Scientist: The target is the phosphoenolpyruvate-dependent sugar phosphotransferase system EIIA 2 protein from Negativicutes.

Target sequence: MELTKLLDREHIFLDTRVQSDKDAIHRLGEVLKQSGYINDKYIDAVLSREDEFPTGLQLSQQGIAIPHATPEGNVAENGIAVCRLTEPVYFHSMEDADDTVPVSMIFMLALKDANEHIDMLQKLFTMFQQEEQVEKLLTASTADDFQHAFLSALQ

Starting minibinder: NKKEEKEELKEEIKKLRKLMITIQFFYLIIQDKLFFMMQDVKKRGGGGNEEAQKILEFLEEASQIVEEVYERVMKELKAELKKLEKKLEEQ

Modelled complex:
């Protein structure tokens, strides 16, 4: 399997700004769509899923979000798009949907198979519990460095 | 002494936060699995299929039970975290 297609360096946006949680999902989704990974229905599904089951998560160092949805035939290629923000945006909290988390890294997941989504979430759980691994992502200077750190931590 | 007590309190807070993150991920994974299963049953069964409807009701009940347990556990951990943070502030 070619892991660089899972997280293509061109789908990594470091030190950027978005206007809101929904704006982040739209921008990351549009990148995946333009690359042929997903269609518009997937973006709508992610927005809907986030409203129902928010993914904002406060880690020890910063907040993250992992917006995703059931593929339902709307995902042509396995892919992840990531942005790391200079100014956090608020996602609703996985802990309590009435609360918000200031999120600085957003991982939008698009996987063709529901079991692949579950497997990816388990790998992300392992990665995010390791403060050293999260620190590498927070301090990566280039998209290539970020890509390498992320894909190495997945294995 | 007070320095040792303060460091032990910081470590206890760190452990509690890690436990809360673990529970949040388990909740997300379980609800995703239930959600994917419900969507699959809806696609195969369509409206009006009695067997599919019974399976959906079971999965919805399971999701509600998972949510109730999760909310109760997180409420208790949140309260404990708040107590520990207040103690640390008073140091």
């Amino acid at each position: 399997m070619e892991l660089t297609k899972l997280l293509d360096r061109e789908h990594i946006f470091l030190d950027t700004r978005v206007q809101s949680d929904k704006d982040a999902i739209h921008r990351l989704g549009e990148v995946l769509k333009q690359s042929g990974y997903i269609n518009d229905k997937y973006i709508d599904a992610v927005l809907s899923r986030e409203d129902e089951f928010p993914t904002g998560l406060q880690l020890s160092q910063q907040g993250i979000a992992i917006p995703h949805a059931t593929p339902e035939g709307n995902v042509a290629e396995n892919g992840i798009a990531v942005c790391r923000l200079t100014e956090p945006v608020y996602f609703h909290s996985m802990e309590d949907a009435d609360d918000t988390v200031p999120v600085s890294m957003i991982f939008m997941l698009a996987l063709k198979d529901a079991n692949e989504h579950i497997d990816m979430l388990q790998k992300l759980f392992t990665m995010f519990q390791q403060e050293e691994q999260v620190e590498k992502l927070l301090t990566a200077s280039t998209a290539d460095d970020f890509q390498h750190a992320f894909l190495s931590a997945l294995q | 002494n007070k320095k040792e007590e303060k460091e032990e309190l910081k470590e206890e807070i760190k452990k509690l936060r890690k436990l809360m993150i673990t529970i949040q991920f388990f909740y997300l994974i379980i609800q995703d699995k239930l959600f994917f299963m419900m969507q699959d049953v809806k696609k195969r069964g369509g409206g009006g299929n009695e067997e599919a409807q019974k399976i959906l009701e079971f999965l919805e009940e399971a999701s509600q039970i998972v949510e109730e347990v999760y909310e109760r556990v997180m409420k208790e951990l949140k309260a404990e975290l708040k107590k520990l943070e207040k103690k640390l502030e008073e140091q």

Colleague: The structures and binding outcomes are all computed, and none has been measured.

Scientist: Is the binder mutant p.Leu28Val + p.Gln39Ile favourable?

Colleague: No, it is predicted to be strongly unfavourable. Binder Leu28 rests against target Ile66, His68, Met94 and Leu121, while Gln39 only grazes target Glu72. The mutant has no reliable pose to show which change matters.

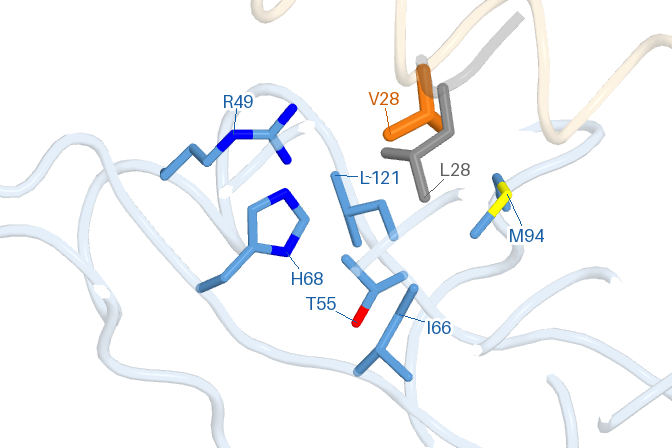
Binder p.Leu28Val near Ile66, His68 and Met94, with the old side chain gray, the new orange and target residues blue. Each close-up shows one of several predicted models, with close polar atoms joined by dashes; the text counts only contacts that most of the models share.

Scientist: What is the expected effect of p.Ile29Glu + p.Phe35Tyr?

Colleague: Diminished binding. Glu29 hydrogen-bonds to target Gln122 but gives up Leu121, and Tyr35 leans more on target Arg49 and Thr70. Binder Phe25 and Lys14 also lose contacts. Carboxylate may suit this greasy patch poorly.

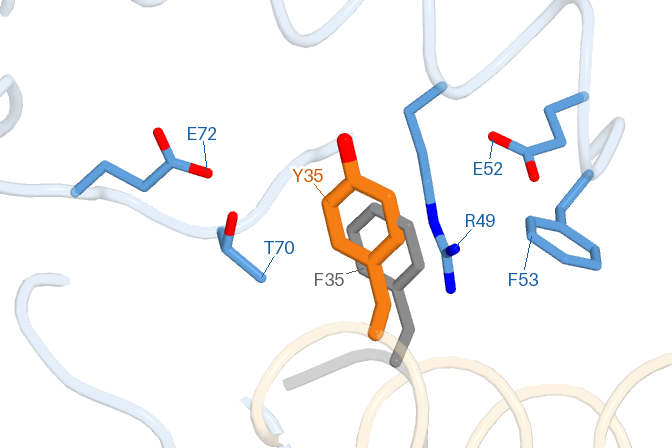
Binder p.Phe35Tyr near target Arg49 and Thr70.

Scientist: Would p.Asp32His make binding worse or better?

Colleague: Far worse, by prediction, with no dependable pose. Binder Asp32 forms a salt bridge with target Arg49 and a hydrogen bond with His68. Histidine is bulkier and lacks the negative charge that probably anchors this spot.

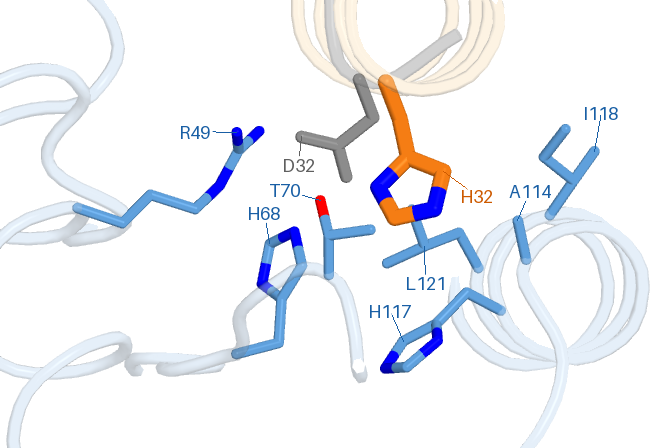
Binder p.Asp32His near target Arg49 and His68.

Scientist: Does p.Thr22Gly + p.Gln39Tyr help or hurt?

Colleague: It helps in the model and becomes the baseline. Gly22 gives up packing on target Phe125 and a hydrogen bond to Gln129, but Tyr39 settles against target Thr70 and Glu72. Binder Gln24 gains a hydrogen bond to the target's Glu95 backbone. Neither change can be credited alone.

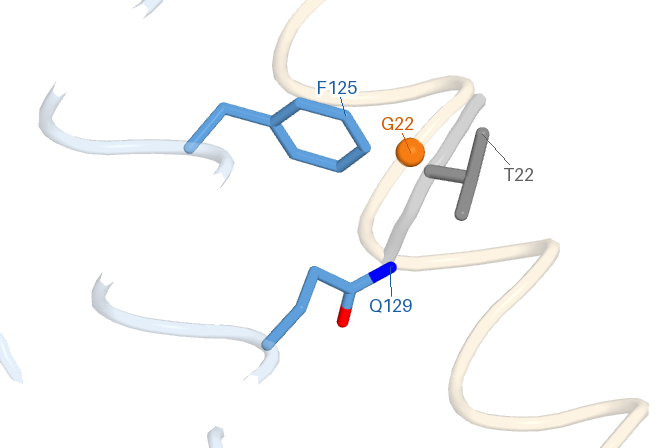
Binder p.Thr22Gly near target Phe125 and Gln129.

Scientist: Does p.Gln24Met + p.Tyr70His cost anything?

Colleague: No, predicted binding holds, and the baseline stays. Met24 still lies against target Leu57, Met94 and Glu95, without glutamine's hydrogen bond. His70, on the binder's second helix, keeps tyrosine's bond to the Met94 backbone but loses its packing on Glu95.

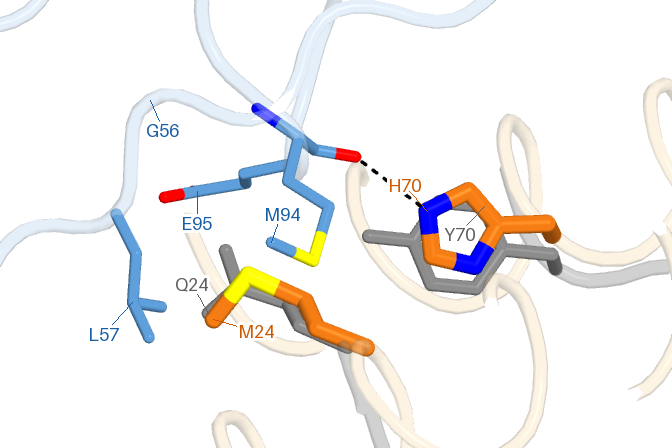
Binder p.Gln24Met + p.Tyr70His near target Leu57, Met94 and Glu95.

Scientist: Is p.Gln31Lys + p.Phe36Met + p.Lys78Arg favourable?

Colleague: No, it is predicted to be unfavourable. Lys31 still meets target Phe53, but Met36 loses the ring's contacts with target Thr70, Pro71 and Ile118. Arg78 keeps the salt bridge to target Glu95 and drops the one to Asp99. Any of these could contribute.

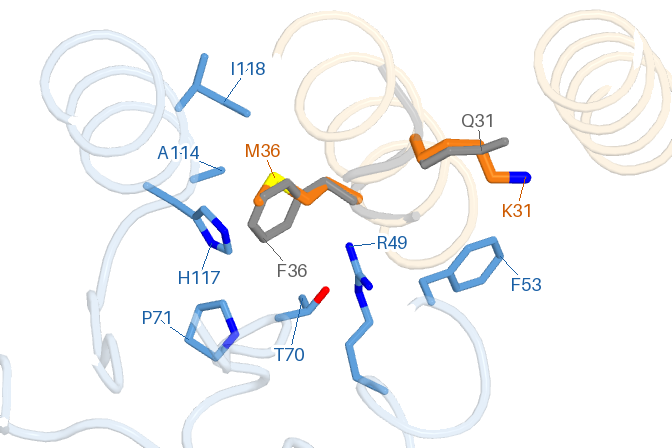
Binder p.Phe36Met + p.Gln31Lys near target Phe53, Thr70 and His117.

Scientist: What should we expect from p.Phe25Tyr?

Colleague: Greatly diminished predicted binding, without a credible pose. Binder Phe25 sits among target Leu57, Ile66, Leu124, Phe125 and Phe128. That hydrophobic pocket may lack room for a hydroxyl at the ring's tip.

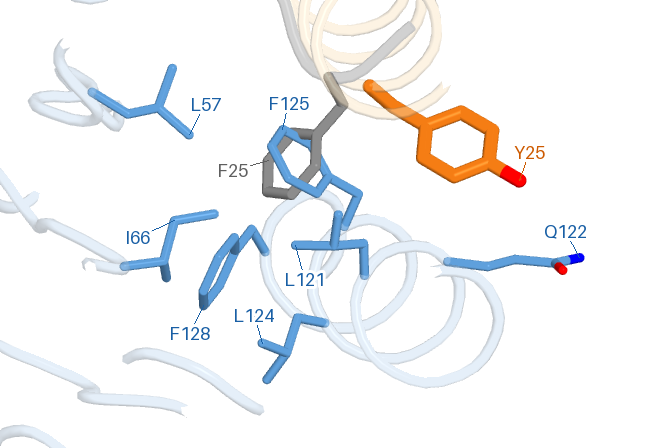
Binder p.Phe25Tyr near target Ile66, Leu124, Phe125 and Phe128.

Scientist: Would p.Ile21Val + p.Gln24Arg + p.Phe35Leu be worse or better?

Colleague: Worse, as modelled. The shorter Val21 keeps target Leu57 but loses Leu59 and Gln129. Arg24 gains a salt bridge to target Glu95 while leaving Met94, and position 35 stays marginal. Binder Tyr70 also loses its hydrogen bond, so the losses seem to outweigh the new charge pair.

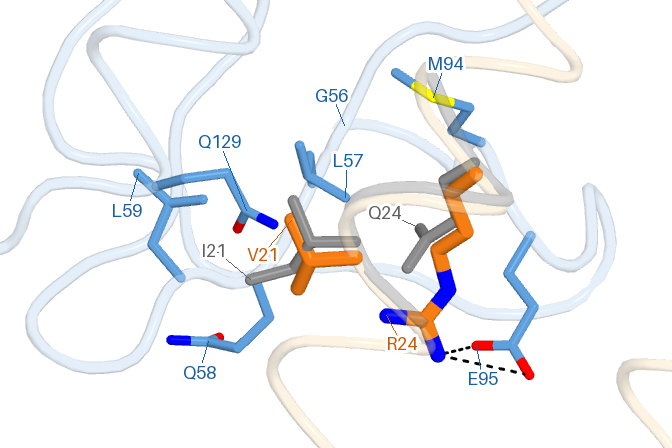
Binder p.Ile21Val + p.Gln24Arg near target Leu57, Leu59 and Glu95.

Scientist: How do you rate p.Asp32Ser + p.Phe36Tyr?

Colleague: It hurts predicted binding badly. Ser32 hydrogen-bonds to target Arg49, but the salt bridge and His68 contact disappear. Tyr36 retains only target Thr70 and Ala114. This fits a need for aspartate, though tyrosine may share the blame.

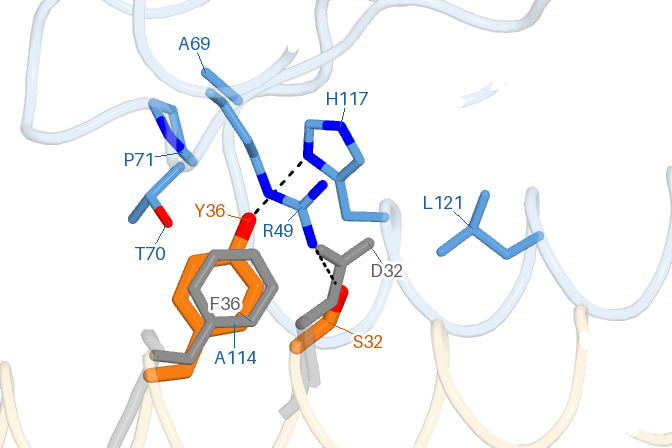
Binder p.Phe36Tyr + p.Asp32Ser near target Arg49, Thr70 and Ala114.

Scientist: Do we lose anything with p.Tyr27Trp + p.Gln31Ala + p.Lys33Arg?

Colleague: Yes, some predicted binding. Trp27 gains packing on target Phe53 while Ala31 loses it, and Arg33 remains peripheral. Binder Gln24 loses its hydrogen bond and Tyr39 leaves target Thr70, but no single cause stands out.

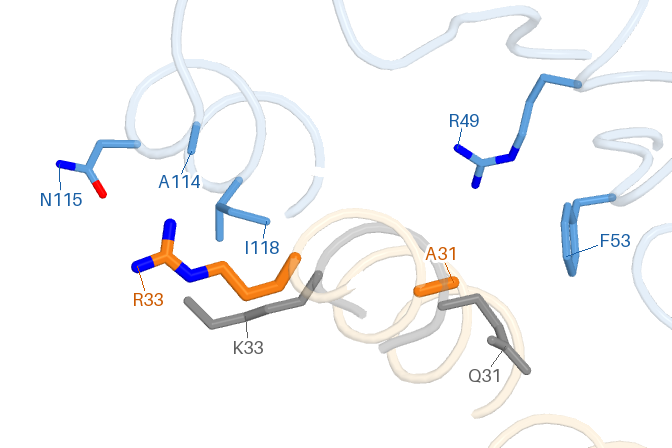
Binder p.Lys33Arg + p.Gln31Ala near target Phe53 and Ile118.

Scientist: Is p.Phe36Ala + p.Tyr39Leu favourable?

Colleague: It is predicted to be neutral, so the baseline stays. Ala36 abandons nearly all the ring's packing, only brushing target Ala114, while Leu39 keeps target Thr70 and Glu72. Binder Phe25 gains target Leu121. The contacts don't explain this tolerance, but the ring at 36 appears dispensable here.

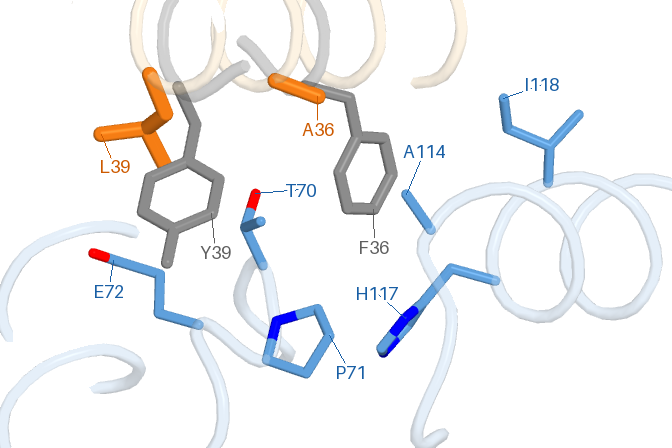
Binder p.Phe36Ala + p.Tyr39Leu near target Thr70, Glu72 and Ala114.

Scientist: What is the expected effect of p.Ile21Thr + p.Lys43Glu?

Colleague: Diminished binding. Thr21 leaves target Leu57 and Leu59, meeting Phe125 and Gln129 instead. A smaller, polar side chain probably covers those leucines poorly. Position 43 has no lasting contact either way, though its charge reversal could matter.

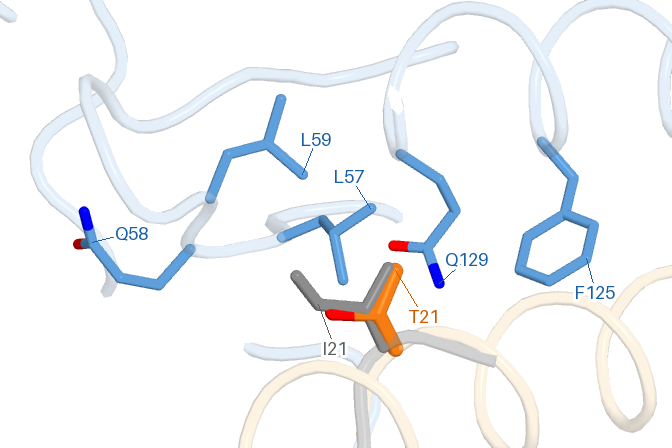
Binder p.Ile21Thr near target Leu57, Leu59 and Phe125.

Scientist: Would p.Tyr70His alone be worse or better?

Colleague: Neither, by prediction. His70 only skims target Met94 and Glu95, without tyrosine's backbone hydrogen bond, which suggests that bond adds little. It isn't carried forward here.

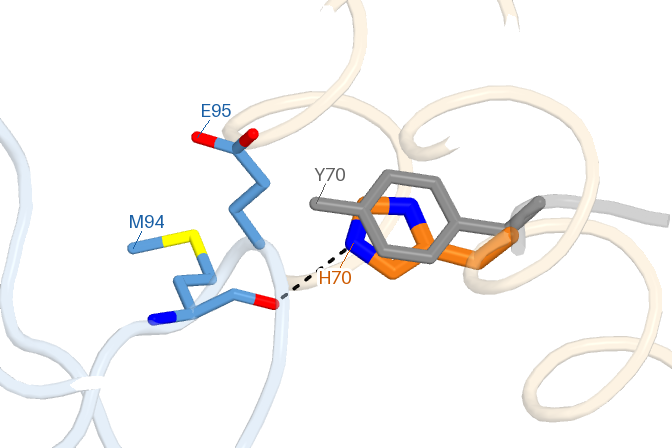
Binder p.Tyr70His near target Met94 and Glu95.

Scientist: Does p.Lys18Gln help or hurt?

Colleague: It is neutral in the model, so Lys18 stays. Packing on target Gln129 goes, but the hydrogen bond remains, plausibly because it involves backbone.

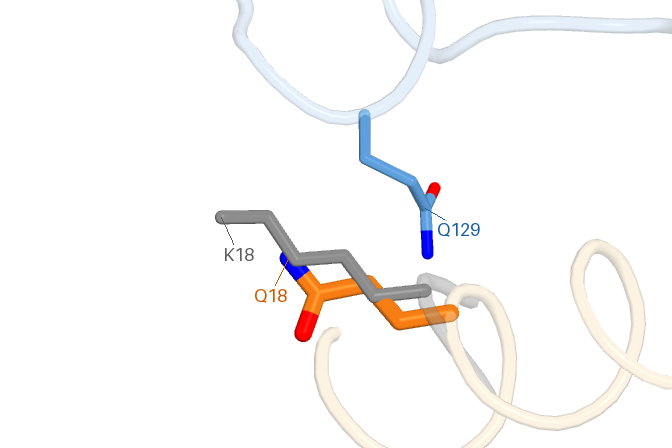
Binder p.Lys18Gln near target Gln129.

Scientist: Does p.Leu28Gln cost anything?

Colleague: No, it gains predicted binding and becomes the baseline. Gln28 gives up target Ile66, His68 and Leu121, keeps Met94, and hydrogen-bonds to Arg49 and the Pro54 backbone. Its amide apparently reaches polar partners that neither leucine nor valine can satisfy.

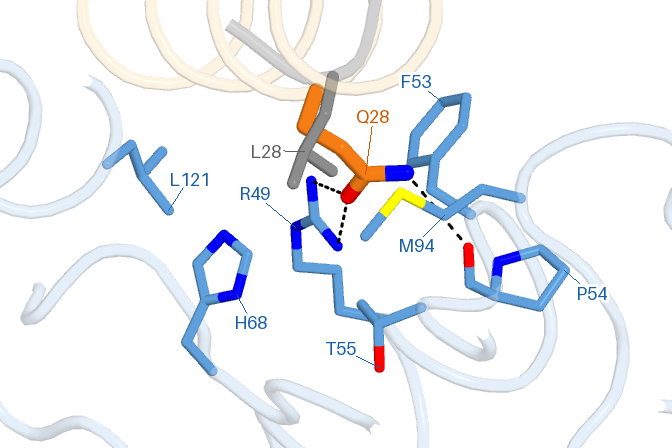
Binder p.Leu28Gln near target Arg49, Pro54 and Met94.

Scientist: Is p.Gln24Met + p.Lys33Thr + p.Tyr70His favourable?

Colleague: Yes, predicted binding improves, and this becomes the baseline. Met24 restores the contact with target Leu57 that Gln24 lost when Gln28 arrived. Thr33 draws back from target Ile118, and His70 keeps the bond to the Met94 backbone. The changes at 24 and 70 were neutral together earlier, so Thr33 or the new background may make the difference.

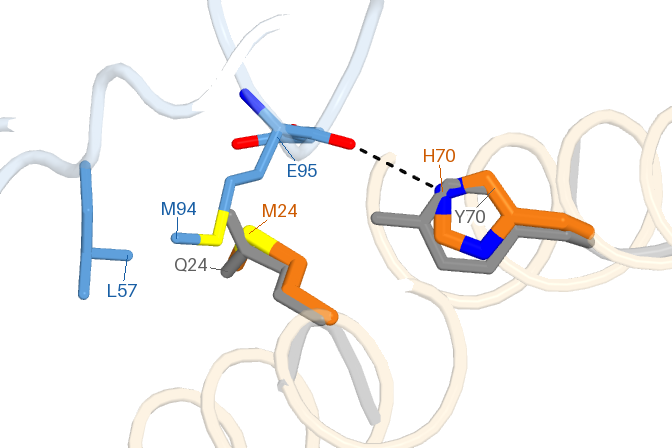
Binder p.Gln24Met + p.Tyr70His near target Leu57, Met94 and Glu95.

Scientist: What should we expect from p.Lys14Arg + p.Lys18Gly + p.Phe25Gln?

Colleague: No real effect on predicted binding, so the baseline stays. Arg14 loses a faint contact with target Glu131, Gly18 loses the bond to Gln129, and Gln25 keeps only Phe125 from the hydrophobic pocket. The contacts don't explain this, although glutamine may avoid the crowding suspected for tyrosine.

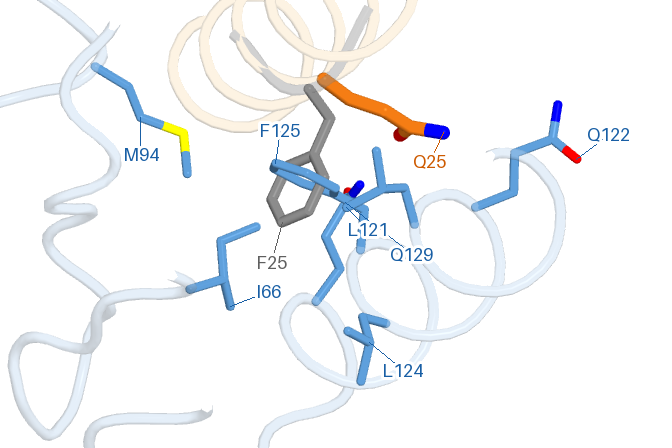
Binder p.Phe25Gln near target Ile66, Leu124 and Phe125.

Scientist: Would p.Ile21Met + p.Met24Trp + p.Thr33Ala be worse or better?

Colleague: Far worse, as modelled. Met21 keeps isoleucine's partners, and Ala33 loses only a faint contact. Trp24 trades target Leu57 and Glu95 for Thr55 and Ile66. Binder Phe25 also loses Leu57, and the hydrogen bonds of Lys18 and His70 vanish. The bulky indole may displace its neighbours, though it isn't tested alone.

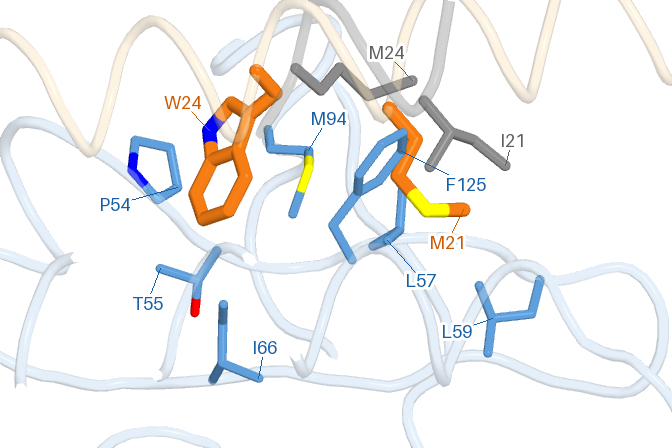
Binder p.Ile21Met + p.Met24Trp near target Thr55, Leu57 and Ile66.

Scientist: Which design is best overall?

Colleague: The one carrying p.Thr22Gly + p.Gln24Met + p.Leu28Gln + p.Lys33Thr + p.Gln39Tyr + p.Tyr70His. It is predicted to bind far better than the start, with a confidently modelled interface.

Final sequence: NKKEEKEELKEEIKKLRKLMIGIMFFYQIIQDTLFFMMYDVKKRGGGGNEEAQKILEFLEEASQIVEEVHERVMKELKAELKKLEKKLEEQ

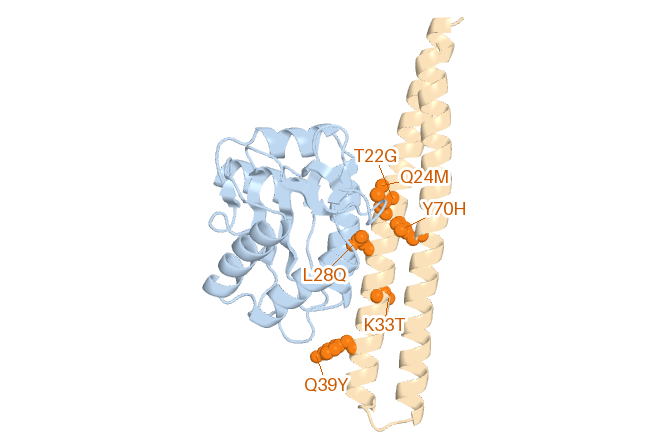
The final complex, with the target pale blue, the binder pale orange and side chains that differ from the start as orange spheres.

Scientist: What does this target want from a binder?

Colleague: The predictions favour a first helix with a polar centre and hydrophobic flanks. At the centre, binder Asp32 supplies negative charge for target Arg49 and a hydrogen bond to His68, while Gln28 bonds to Arg49 and the Pro54 backbone.

On one side, binder Ile21, Met24 and Phe25 cover the patch around target Leu57, Met94 and Phe125. On the other, Ile29 meets target Ile118 and Leu121, and Phe36 and Tyr39 lie along the loop from Thr70 to Glu72. The rings at 25, 36 and 39 can each be lost in some combinations without predicted cost. From the second helix, Lys78 pairs with target Asp99.

The predictions argue most directly against histidine at 32 and tyrosine at 25. With less certainty, since these come in combinations, they disfavour serine at 32, valine at 28, smaller residues at 21, tryptophan or arginine at 24, and glutamate at 29.